Side-chain replacements in a nanobody against a PDZ domain

The binder covers a patch of beta strands and neighbouring loops, where methionine, leucine and isoleucine side chains lie among charged residues and exposed backbone. This surface belongs to a PDZ domain-containing protein from Pseudomonadota.

Target sequence: MQQRLGIGFEFSKKTTGAHVLQVEQQSIAESAGLQAGVVILEMAGSTLKESNDVIDAVKRQAPGTWLPLKVMREGMITEIIAKFPPLAK

Starting nanobody: QVQLVESGGGLVQAGGSLRLSCAASGADISKYLITWFRQAPGKEREFVAAVLATPPLETYLPSVKGRFTISRDNAKNTVYLQMSSLKPEDTAVYYCGGEDYNSVGRPGRIQYWGQGTQVTVSS

Folding the sequences together gives this model.
């Protein structure tokens, strides 16, 4: 099963973190409470510096596992959990 | 104890510029997310811009992006908000707030607030 978080994102040359541009409906990201305009700073305690960091963190998630995200929204830092569903059988 | 003091506000004509300062004492701001907010009369306080040194981060309210620049001077323990191309809708009291980056998940939300500095943009 292909693991995907369900976000469109970008990185800036001047800063770090994945800037969330869109969140797919009914995605893992939506269920975790991600919104457009949020910056994901860390995944599983590791700082996100480029797009491959996001891709690799998601690839490492097995079905049924949890991925902690450190995020910044409107000047406030919080931690949220992206919960990858177990296999459908 | 951490204290934040804003300065640099004032009256300016539309299209003008101001630089706000958020001077900190009692903490090293390089370890904090420092955020500017603003509040216009009758409105809720809204996010304007934030800066963090490690990891490097700058982010802006979309309506000010390209017009406002947030920056830090660690030697002066101060964060600046350079405001350009000011519009009457930018009129508000501007506040800086601080949050320790590594305290996420504790009572570490914006815990330090300045008293604010008034920005008035005339048309």
């Amino acid at each position: 099963m292909q693991q995907r978080l369900g976000i469109g994102f970008e990185f800036s040359k001047k800063t770090t973190g994945a800037h969330v541009l869109q969140v797919e409906q009914q995605s893992i990201a939506e269920s975790a409470g991600l919104q457009a305009g949020v910056v994901i700073l860390e995944m599983a305690g590791s700082t996100l510096k480029e797009s491959n960091d996001v891709i690799d963190a998601v690839k490492r998630q097995a079905p049924g596992t949890w991925l902690p995200l450190k995020v910044m929204r409107e000047g406030m830092i919080t931690e949220i959990i992206a919960k990858f569903p177990p296999l459908a059988k | 104890q951490v204290q934040l003091v804003e300065s640099g506000g004032g009256l300016v004509q539309a299209g003008g510029s101001l630089r706000l300062s958020c001077a900190a004492s009692g903490a090293d701001i390089s370890k904090y997310l420092i955020t500017w907010f603003r509040q216009a009369p009758g409105k809720e306080r809204e996010f304007v811009a934030a800066v963090l040194a490690t990891p490097p981060l700058e982010t802006y309210l979309p309506s000010v992006k390209g017009r406002f620049t947030i920056s830090r001077d660690n030697a002066k323990n101060t964060v600046y908000l350079q405001m350009s191309s000011l519009k009457p809708e930018d009129t508000a009291v501007y506040y800086c707030g601080g949050e320790d980056y590594n305290s996420v998940g504790r009572p570490g939300r914006i815990q330090y607030w300045g008293q604010g500095t008034q920005v008035t943009v005339s048309s």

Structures and binding effects alike are a prediction model's presumably sensible estimates, and none is measured. Numbering runs sequentially along each chain, without an antibody scheme. Every replacement is in the nanobody, and each mutant is made from the template, the best design so far.

1. Q: Threonine 59 to asparagine, glutamate 99 to leucine, tyrosine 101 to tryptophan and isoleucine 110 to serine come together. Thr59 rests on target Met72, Glu99 and Tyr101 hydrogen-bond to target Ile77 and Glu42 respectively, and Ile110 grazes target Met76. Is this mutant predicted to be a stronger or weaker binder than the template? A: Much weaker, by prediction. It has no reliable pose, perhaps partly because leucine's side chain cannot hydrogen-bond.

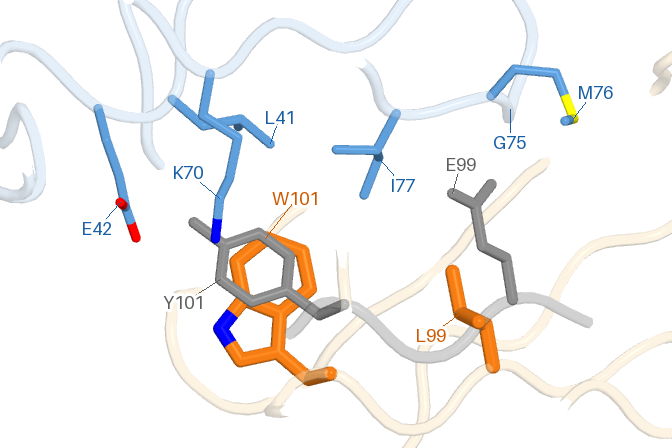
Tyrosine 101 to tryptophan and glutamate 99 to leucine, old side chains gray and new orange, with target Glu42, Lys70 and Ile77 in blue. In every panel, a dashed line is a polar contact in that particular model; some don't hold up in repeat predictions, and the text doesn't count them.

2. Q: Does modelled binding get worse or better with proline 56 to histidine, leucine 57 to tyrosine, tyrosine 101 to lysine and asparagine 102 to phenylalanine? The old residues meet target Thr16, Met72, Glu42 and, faintly, Lys70, respectively. A: Far worse, the model predicts. The mutant's placement is uncertain, though Lys101 may be repelled by target Lys70.

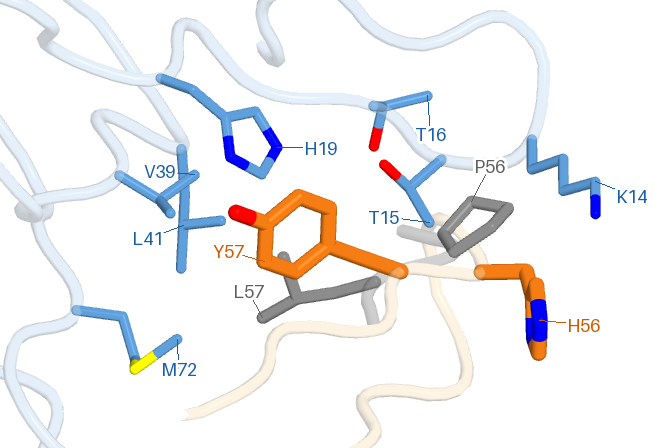
Leucine 57 to tyrosine and proline 56 to histidine, overlaid on the template's pose near target Thr16, Leu41 and Met72.

3. Q: After proline 55 to tyrosine, leucine 57 to phenylalanine, tyrosine 101 to glutamine and arginine 109 to isoleucine, how well is the nanobody expected to bind? Pro55 lies against target Thr16 and Thr47, Leu57 and Tyr101 share target Leu41, and Arg109 skims target Met76. A: Far less well, as modelled. No convincing complex forms, possibly because two new rings crowd the CDR2 loop.

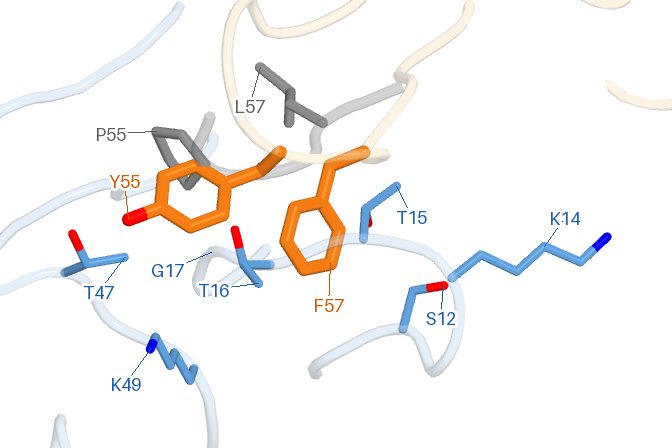
Leucine 57 to phenylalanine and proline 55 to tyrosine, overlaid on the template's pose near target Thr16 and Thr47.

4. Q: Do proline 56 to aspartate, leucine 57 to lysine, glutamate 58 to asparagine and glutamate 99 to phenylalanine strengthen computed binding? In order, the originals touch target Thr16, Met72, Thr15 (lightly) and Ile77. A: No, predicted binding weakens sharply. The pose is unresolved, but charge at 57 and a ring at 99 may disrupt nonpolar packing and hydrogen bonding.

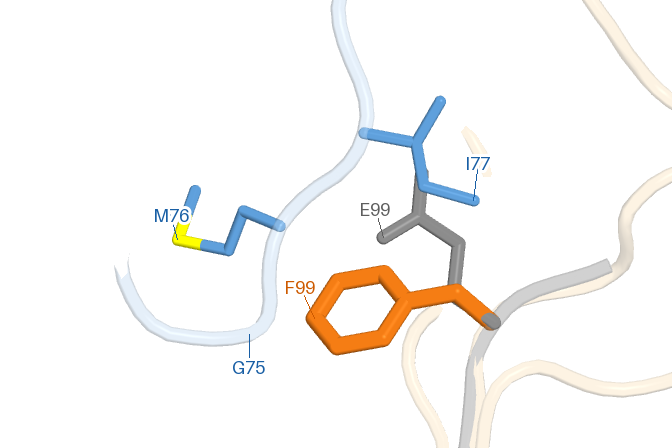
Glutamate 99 to phenylalanine, overlaid on the template's pose beside target Gly75, Met76 and Ile77.

5. Q: Which is predicted to bind more strongly, the template or a mutant with alanine 50 to glutamate, leucine 57 to methionine and valine 104 to leucine? Ala50 just reaches target Gly75, Leu57 covers target Leu41 and Met72, and Val104 has no lasting contact. A: The template, by a wide computed margin. The mutant cannot be placed reliably, and glutamate may be too large for alanine's space.

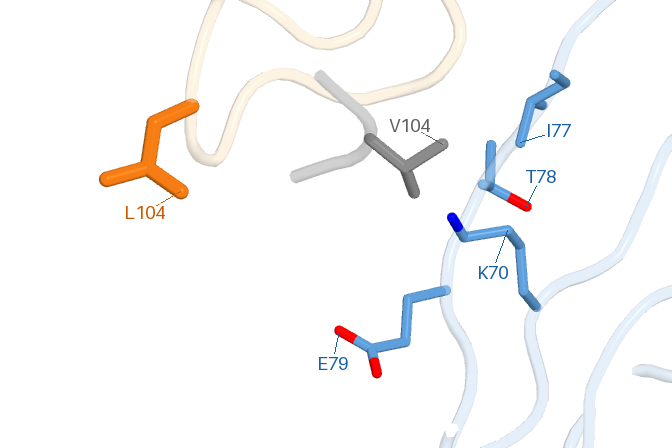
Valine 104 to leucine, overlaid on the template's pose near target Lys70, Ile77 and Thr78.

6. Q: Is a mutant with alanine 50 to glutamine, proline 55 to serine, proline 56 to asparagine and threonine 59 to tyrosine modelled as stronger or weaker? Ala50 brushes target Gly75, both prolines touch target Thr16, and Thr59 meets target Met72. A: Much weaker in the prediction, with no settled pose. Losing both prolines may loosen the loop that hydrogen-bonds to target Thr16.

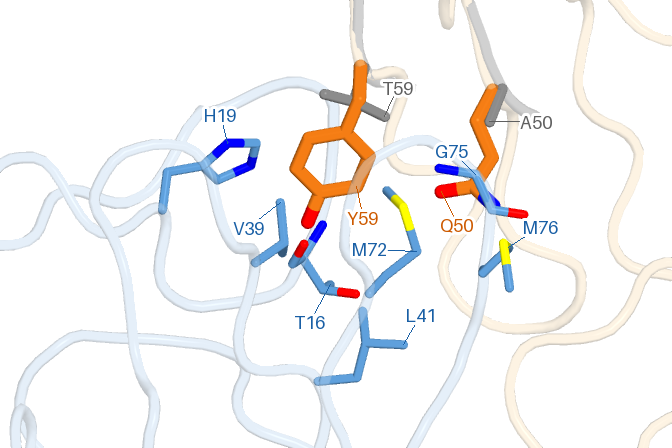
Threonine 59 to tyrosine and alanine 50 to glutamine, overlaid on the template's pose near target Met72 and Gly75.

7. Q: Does predicted binding worsen or improve with leucine 33 to methionine, tyrosine 101 to lysine, asparagine 102 to aspartate and valine 104 to isoleucine? Leu33 and Tyr101 press on target Ile77, Asn102 grazes target Lys70, and Val104 lacks a steady partner. A: It is expected to worsen greatly. No dependable pose emerges, and lysine may be a poor substitute for tyrosine's flat packing surface.

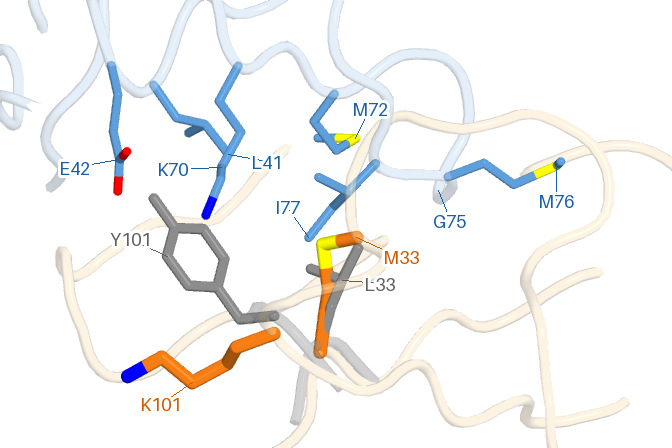
Tyrosine 101 to lysine and leucine 33 to methionine, overlaid on the template's pose near target Lys70, Met72 and Ile77.

8. Q: How well is the nanobody expected to bind after leucine 33 to isoleucine, proline 56 to glutamate, leucine 57 to proline and threonine 59 to aspartate? Pro56 bonds through its backbone to target Thr16, while the others surround target Met72. A: Much less well, the model suggests. The pose is doubtful, plausibly because three neighbours of that methionine change at once.

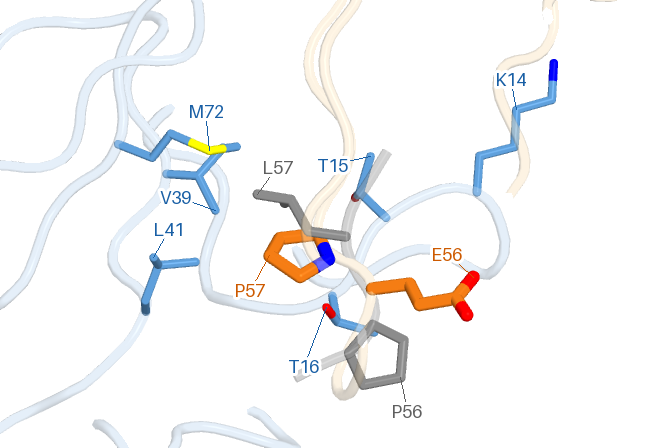
Leucine 57 to proline and proline 56 to glutamate, with target Thr16, Leu41 and Met72.

9. Q: Leu57 sits against target Leu41 and Met72. Does leucine 57 to histidine alone bring stronger modelled binding? A: No, predicted binding falls steeply. This one replacement leaves no trustworthy pose, suggesting that a rigid, polar ring suits this greasy patch poorly.

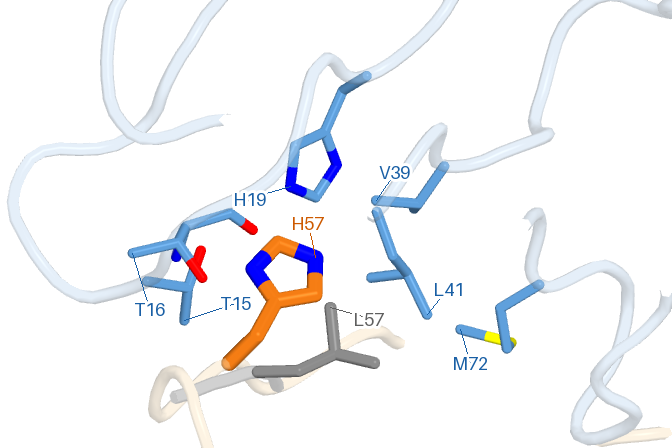
Leucine 57 to histidine, overlaid on the template's pose beside target Leu41 and Met72.

10. Q: How does a mutant with leucine 33 to methionine, threonine 59 to serine and isoleucine 110 to leucine rank against the template? Leu33 and Thr59 contact target Met72, and Ile110 skims target Gly75 and Met76. A: The template is predicted to bind more strongly. Even these mild replacements leave the pose uncertain, so exact side-chain shape may matter.

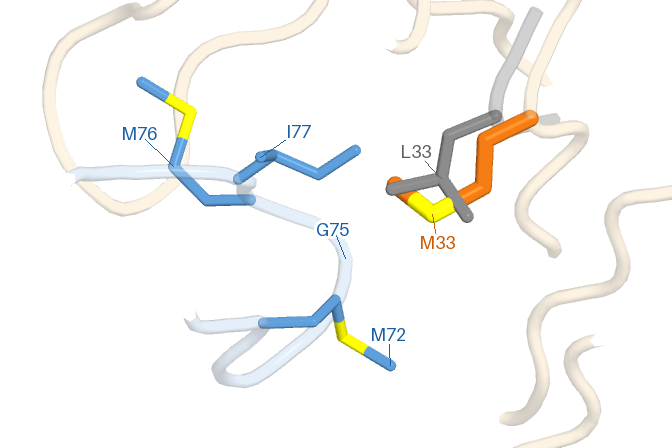
Leucine 33 to methionine, with target Met72 and Ile77.

11. Q: Is predicted binding stronger or weaker with leucine 33 to isoleucine, threonine 35 to leucine, glutamate 99 to phenylalanine and tyrosine 101 to tryptophan? Leu33 touches target Met72, and the others hydrogen-bond to target Gly75, Ile77 and Glu42, respectively. A: Far weaker, as computed, with no clear placement. Removing three hydrogen-bonding groups probably costs more than nonpolar bulk repays.

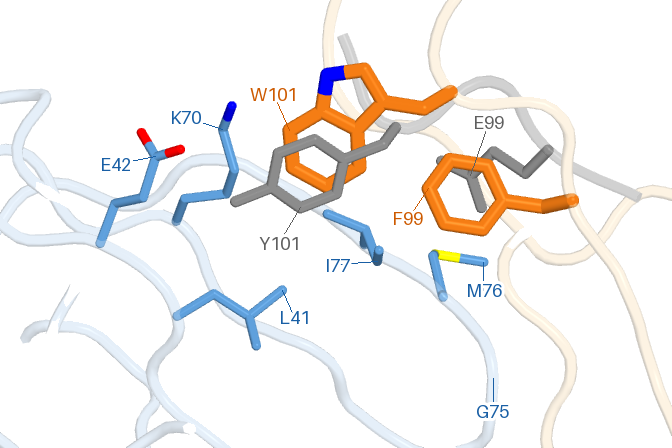
Tyrosine 101 to tryptophan and glutamate 99 to phenylalanine, with target Glu42, Gly75 and Ile77.

12. Q: Glu99 lies against target Ile77 and hydrogen-bonds to its backbone. Does computed binding get worse or better with glutamate 99 to glutamine? A: Far better, by prediction, and this mutant becomes the template. Gln99 keeps both contacts. Leu33 gains target Met76, and the backbones of Pro56 and Glu58 bond to target Thr15, while packing on target Thr47, Met72 and Leu41 is lost by Pro55, Thr59 and Tyr101, respectively. A neutral amide is probably easier to bury than a carboxylate, and it can donate hydrogen bonds as well as accept them.

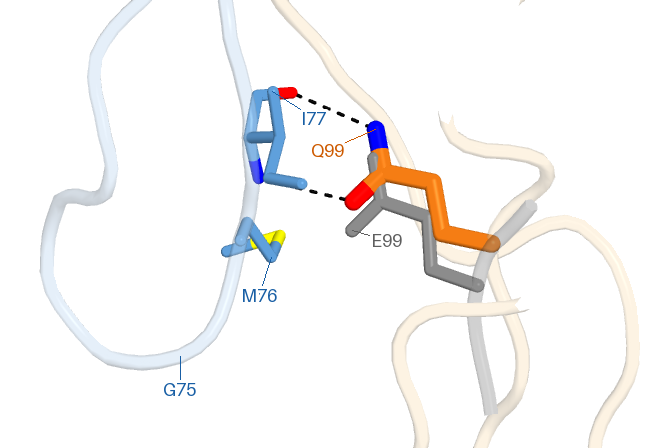
Glutamate 99 to glutamine, with target Gly75, Met76 and Ile77.

13. Q: After glutamate 58 to isoleucine, asparagine 102 to aspartate and glycine 105 to threonine, how well is the nanobody predicted to bind? The backbones of Glu58 and Gly105 bond to target Thr15 and Glu79, and Asn102 grazes target Lys70. A: About as well as before in the model, so the template stays. Ile58 loses its bond, Thr105 bonds to target Thr78 instead, and Thr59 takes over from Leu33 on target Met72. Gains and losses may cancel.

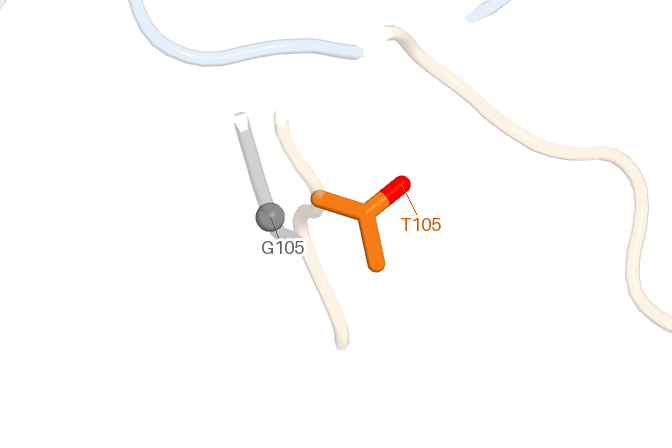
Glycine 105 to threonine, with no target residue near enough to draw.

14. Q: Do leucine 57 to valine, glycine 105 to threonine and proline 107 to serine strengthen modelled binding? Leu57 covers target Leu41 and Met72, Gly105 pairs backbones with target Glu79, and Pro107 brushes target Thr78. A: Yes, stronger binding is predicted, and all three enter the template. Val57 keeps only target Met72, while Thr105 and Ser107 retain the old contacts. Pro55 and Thr59 regain their packing, though Leu33 leaves target Met76 and Pro56 and Gly108 each lose a hydrogen bond. The loops may seat better, but no single replacement can be credited.

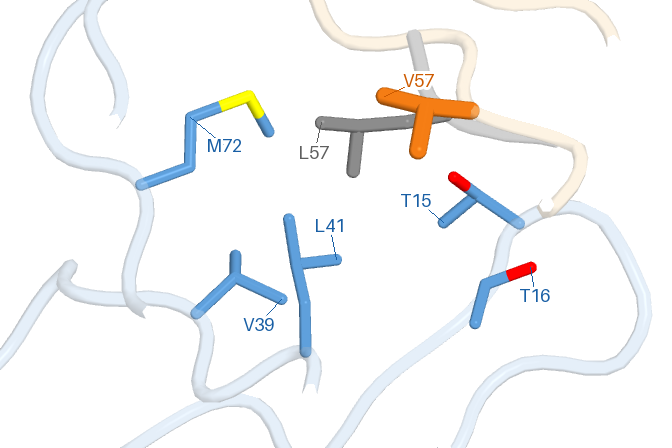
Leucine 57 to valine, with target Leu41 and Met72.

15. Q: Which is predicted to bind more strongly, the template or a mutant with proline 56 to alanine, glutamate 58 to aspartate, arginine 106 to lysine and glycine 108 to histidine? The originals meet target Thr16, Thr15, Glu79 and, lightly, Thr78, respectively. A: The template, by a large computed margin. Lys106 forms a salt bridge with target Glu79 and His108 bonds to target Thr78, but Asp58 loses its backbone bond and Val104 leaves target Lys70, Ile77 and Thr78. The new polar contacts seemingly cannot repay those losses.

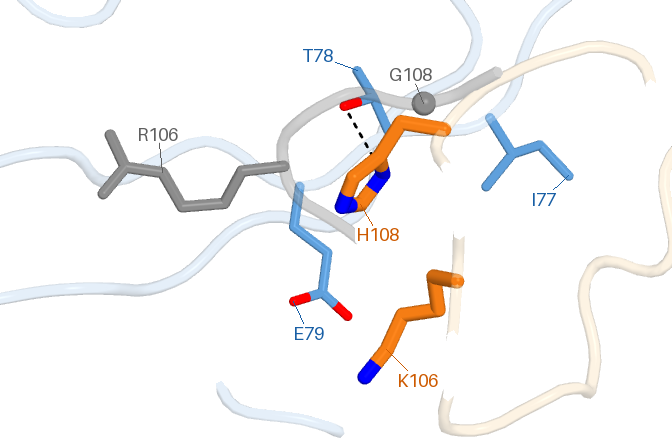
Glycine 108 to histidine and arginine 106 to lysine, with target Thr78 and Glu79.

16. Q: Gln111 has no lasting target contact. Is the glutamine 111 to aspartate mutant expected to be stronger or weaker? A: Neither: it is modelled about on par with the template, which stays. Asp111 also lacks a partner, so its charge probably matters little.

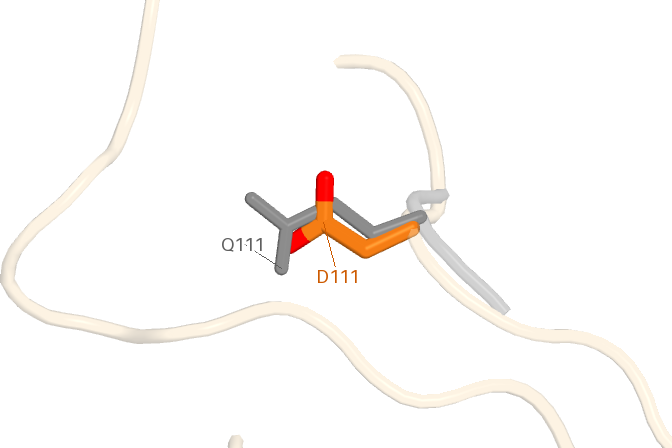
Glutamine 111 to aspartate, with no target residue near enough to draw.

17. Q: Does computed binding worsen or improve with lysine 31 to arginine, threonine 54 to valine, glutamate 58 to isoleucine and asparagine 102 to aspartate? Only Glu58 has a steady contact, from its backbone to target Thr15. A: It is predicted to improve, and all four join the template. Ile58 keeps that bond and the others gain no steady partner, so the contacts do not explain the gain.

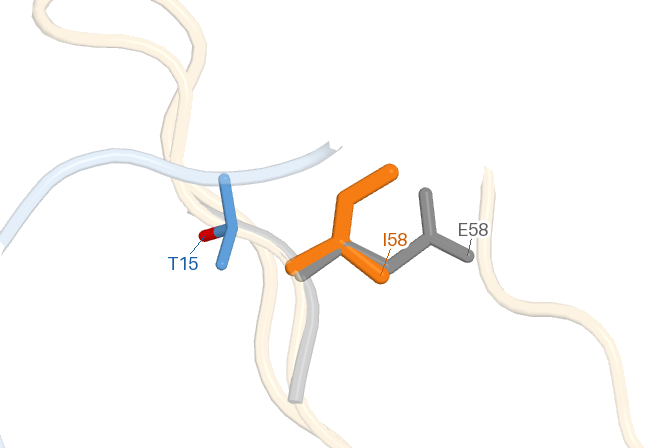
Glutamate 58 to isoleucine, with target Thr15.

18. Q: How well is the nanobody expected to bind after aspartate 28 to serine, alanine 53 to glutamate, valine 54 to isoleucine and valine 57 to alanine? Only Val57 steadily touches the target, at Met72. A: Less well, by prediction. Ala57 hardly reaches that methionine, and Ile58 loses its bond to target Thr15, although Leu33 and Pro56 gain packing. Alanine may be too small here.

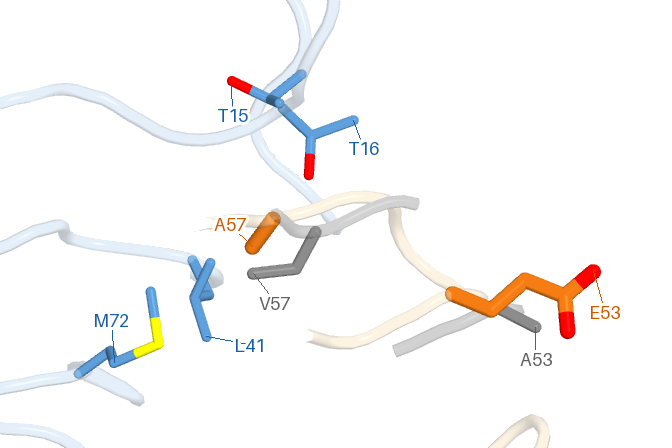
Valine 57 to alanine and alanine 53 to glutamate, with target Thr15, Leu41 and Met72.

19. Q: Do leucine 33 to glutamate, threonine 59 to alanine, tyrosine 101 to asparagine and isoleucine 110 to arginine bring stronger predicted binding? Leu33 and Thr59 rest on target Met72, Tyr101 on target Glu42, Lys70 and Ile77, and Ile110 on target Met76. A: No, computed binding weakens greatly and no credible pose remains. Charges at 33 and 110 probably suit these nonpolar partners poorly.

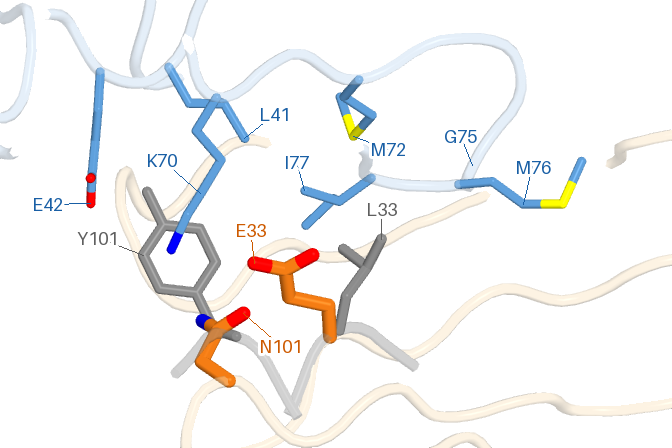
Leucine 33 to glutamate and tyrosine 101 to asparagine, overlaid on the template's pose near target Glu42, Met72 and Ile77.

The best design is mutant 17, predicted to bind far better than the start, with a confidently modelled interface. Its replacements are Arg31, Val54, Val57, Ile58, Gln99, Asp102, Thr105 and Ser107.

Final nanobody: QVQLVESGGGLVQAGGSLRLSCAASGADISRYLITWFRQAPGKEREFVAAVLAVPPVITYLPSVKGRFTISRDNAKNTVYLQMSSLKPEDTAVYYCGGQDYDSVTRSGRIQYWGQGTQVTVSS

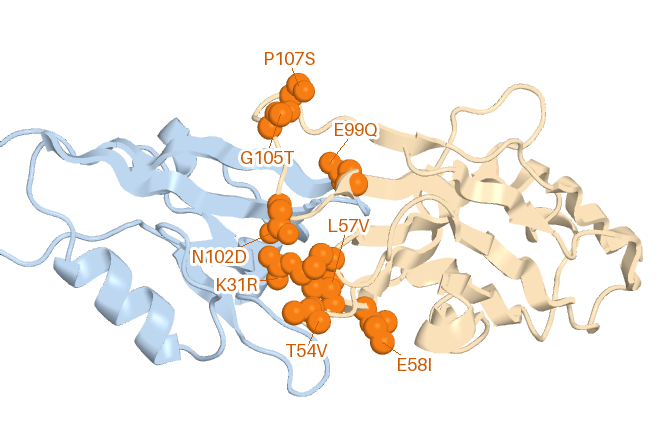
The final complex, target pale blue and binder pale orange, with side chains that differ from the start as orange spheres.

The predictions favor close, uncharged packing over target Met72, Met76 and Ile77, supplied by binder Leu33, Phe37, Val57, Thr59, Val104 and Ile110. The clearest preferences come from single replacements: glutamine over glutamate at 99, facing the backbone of target Ile77, and leucine over histidine at 57, where valine also serves.

Around this centre, the favored design hydrogen-bonds through the Thr35 hydroxyl to target Gly75, through aromatic Tyr101 to target Glu42, and through the backbones of Pro56, Ile58 and Thr105 to target Thr16, Thr15 and Glu79. The predictions disfavor rings at 57 and, on the less certain evidence of combined replacements, charges against the target's methionines, loss of Tyr101 or the CDR2 prolines, and polar contacts gained at the expense of Val104's packing.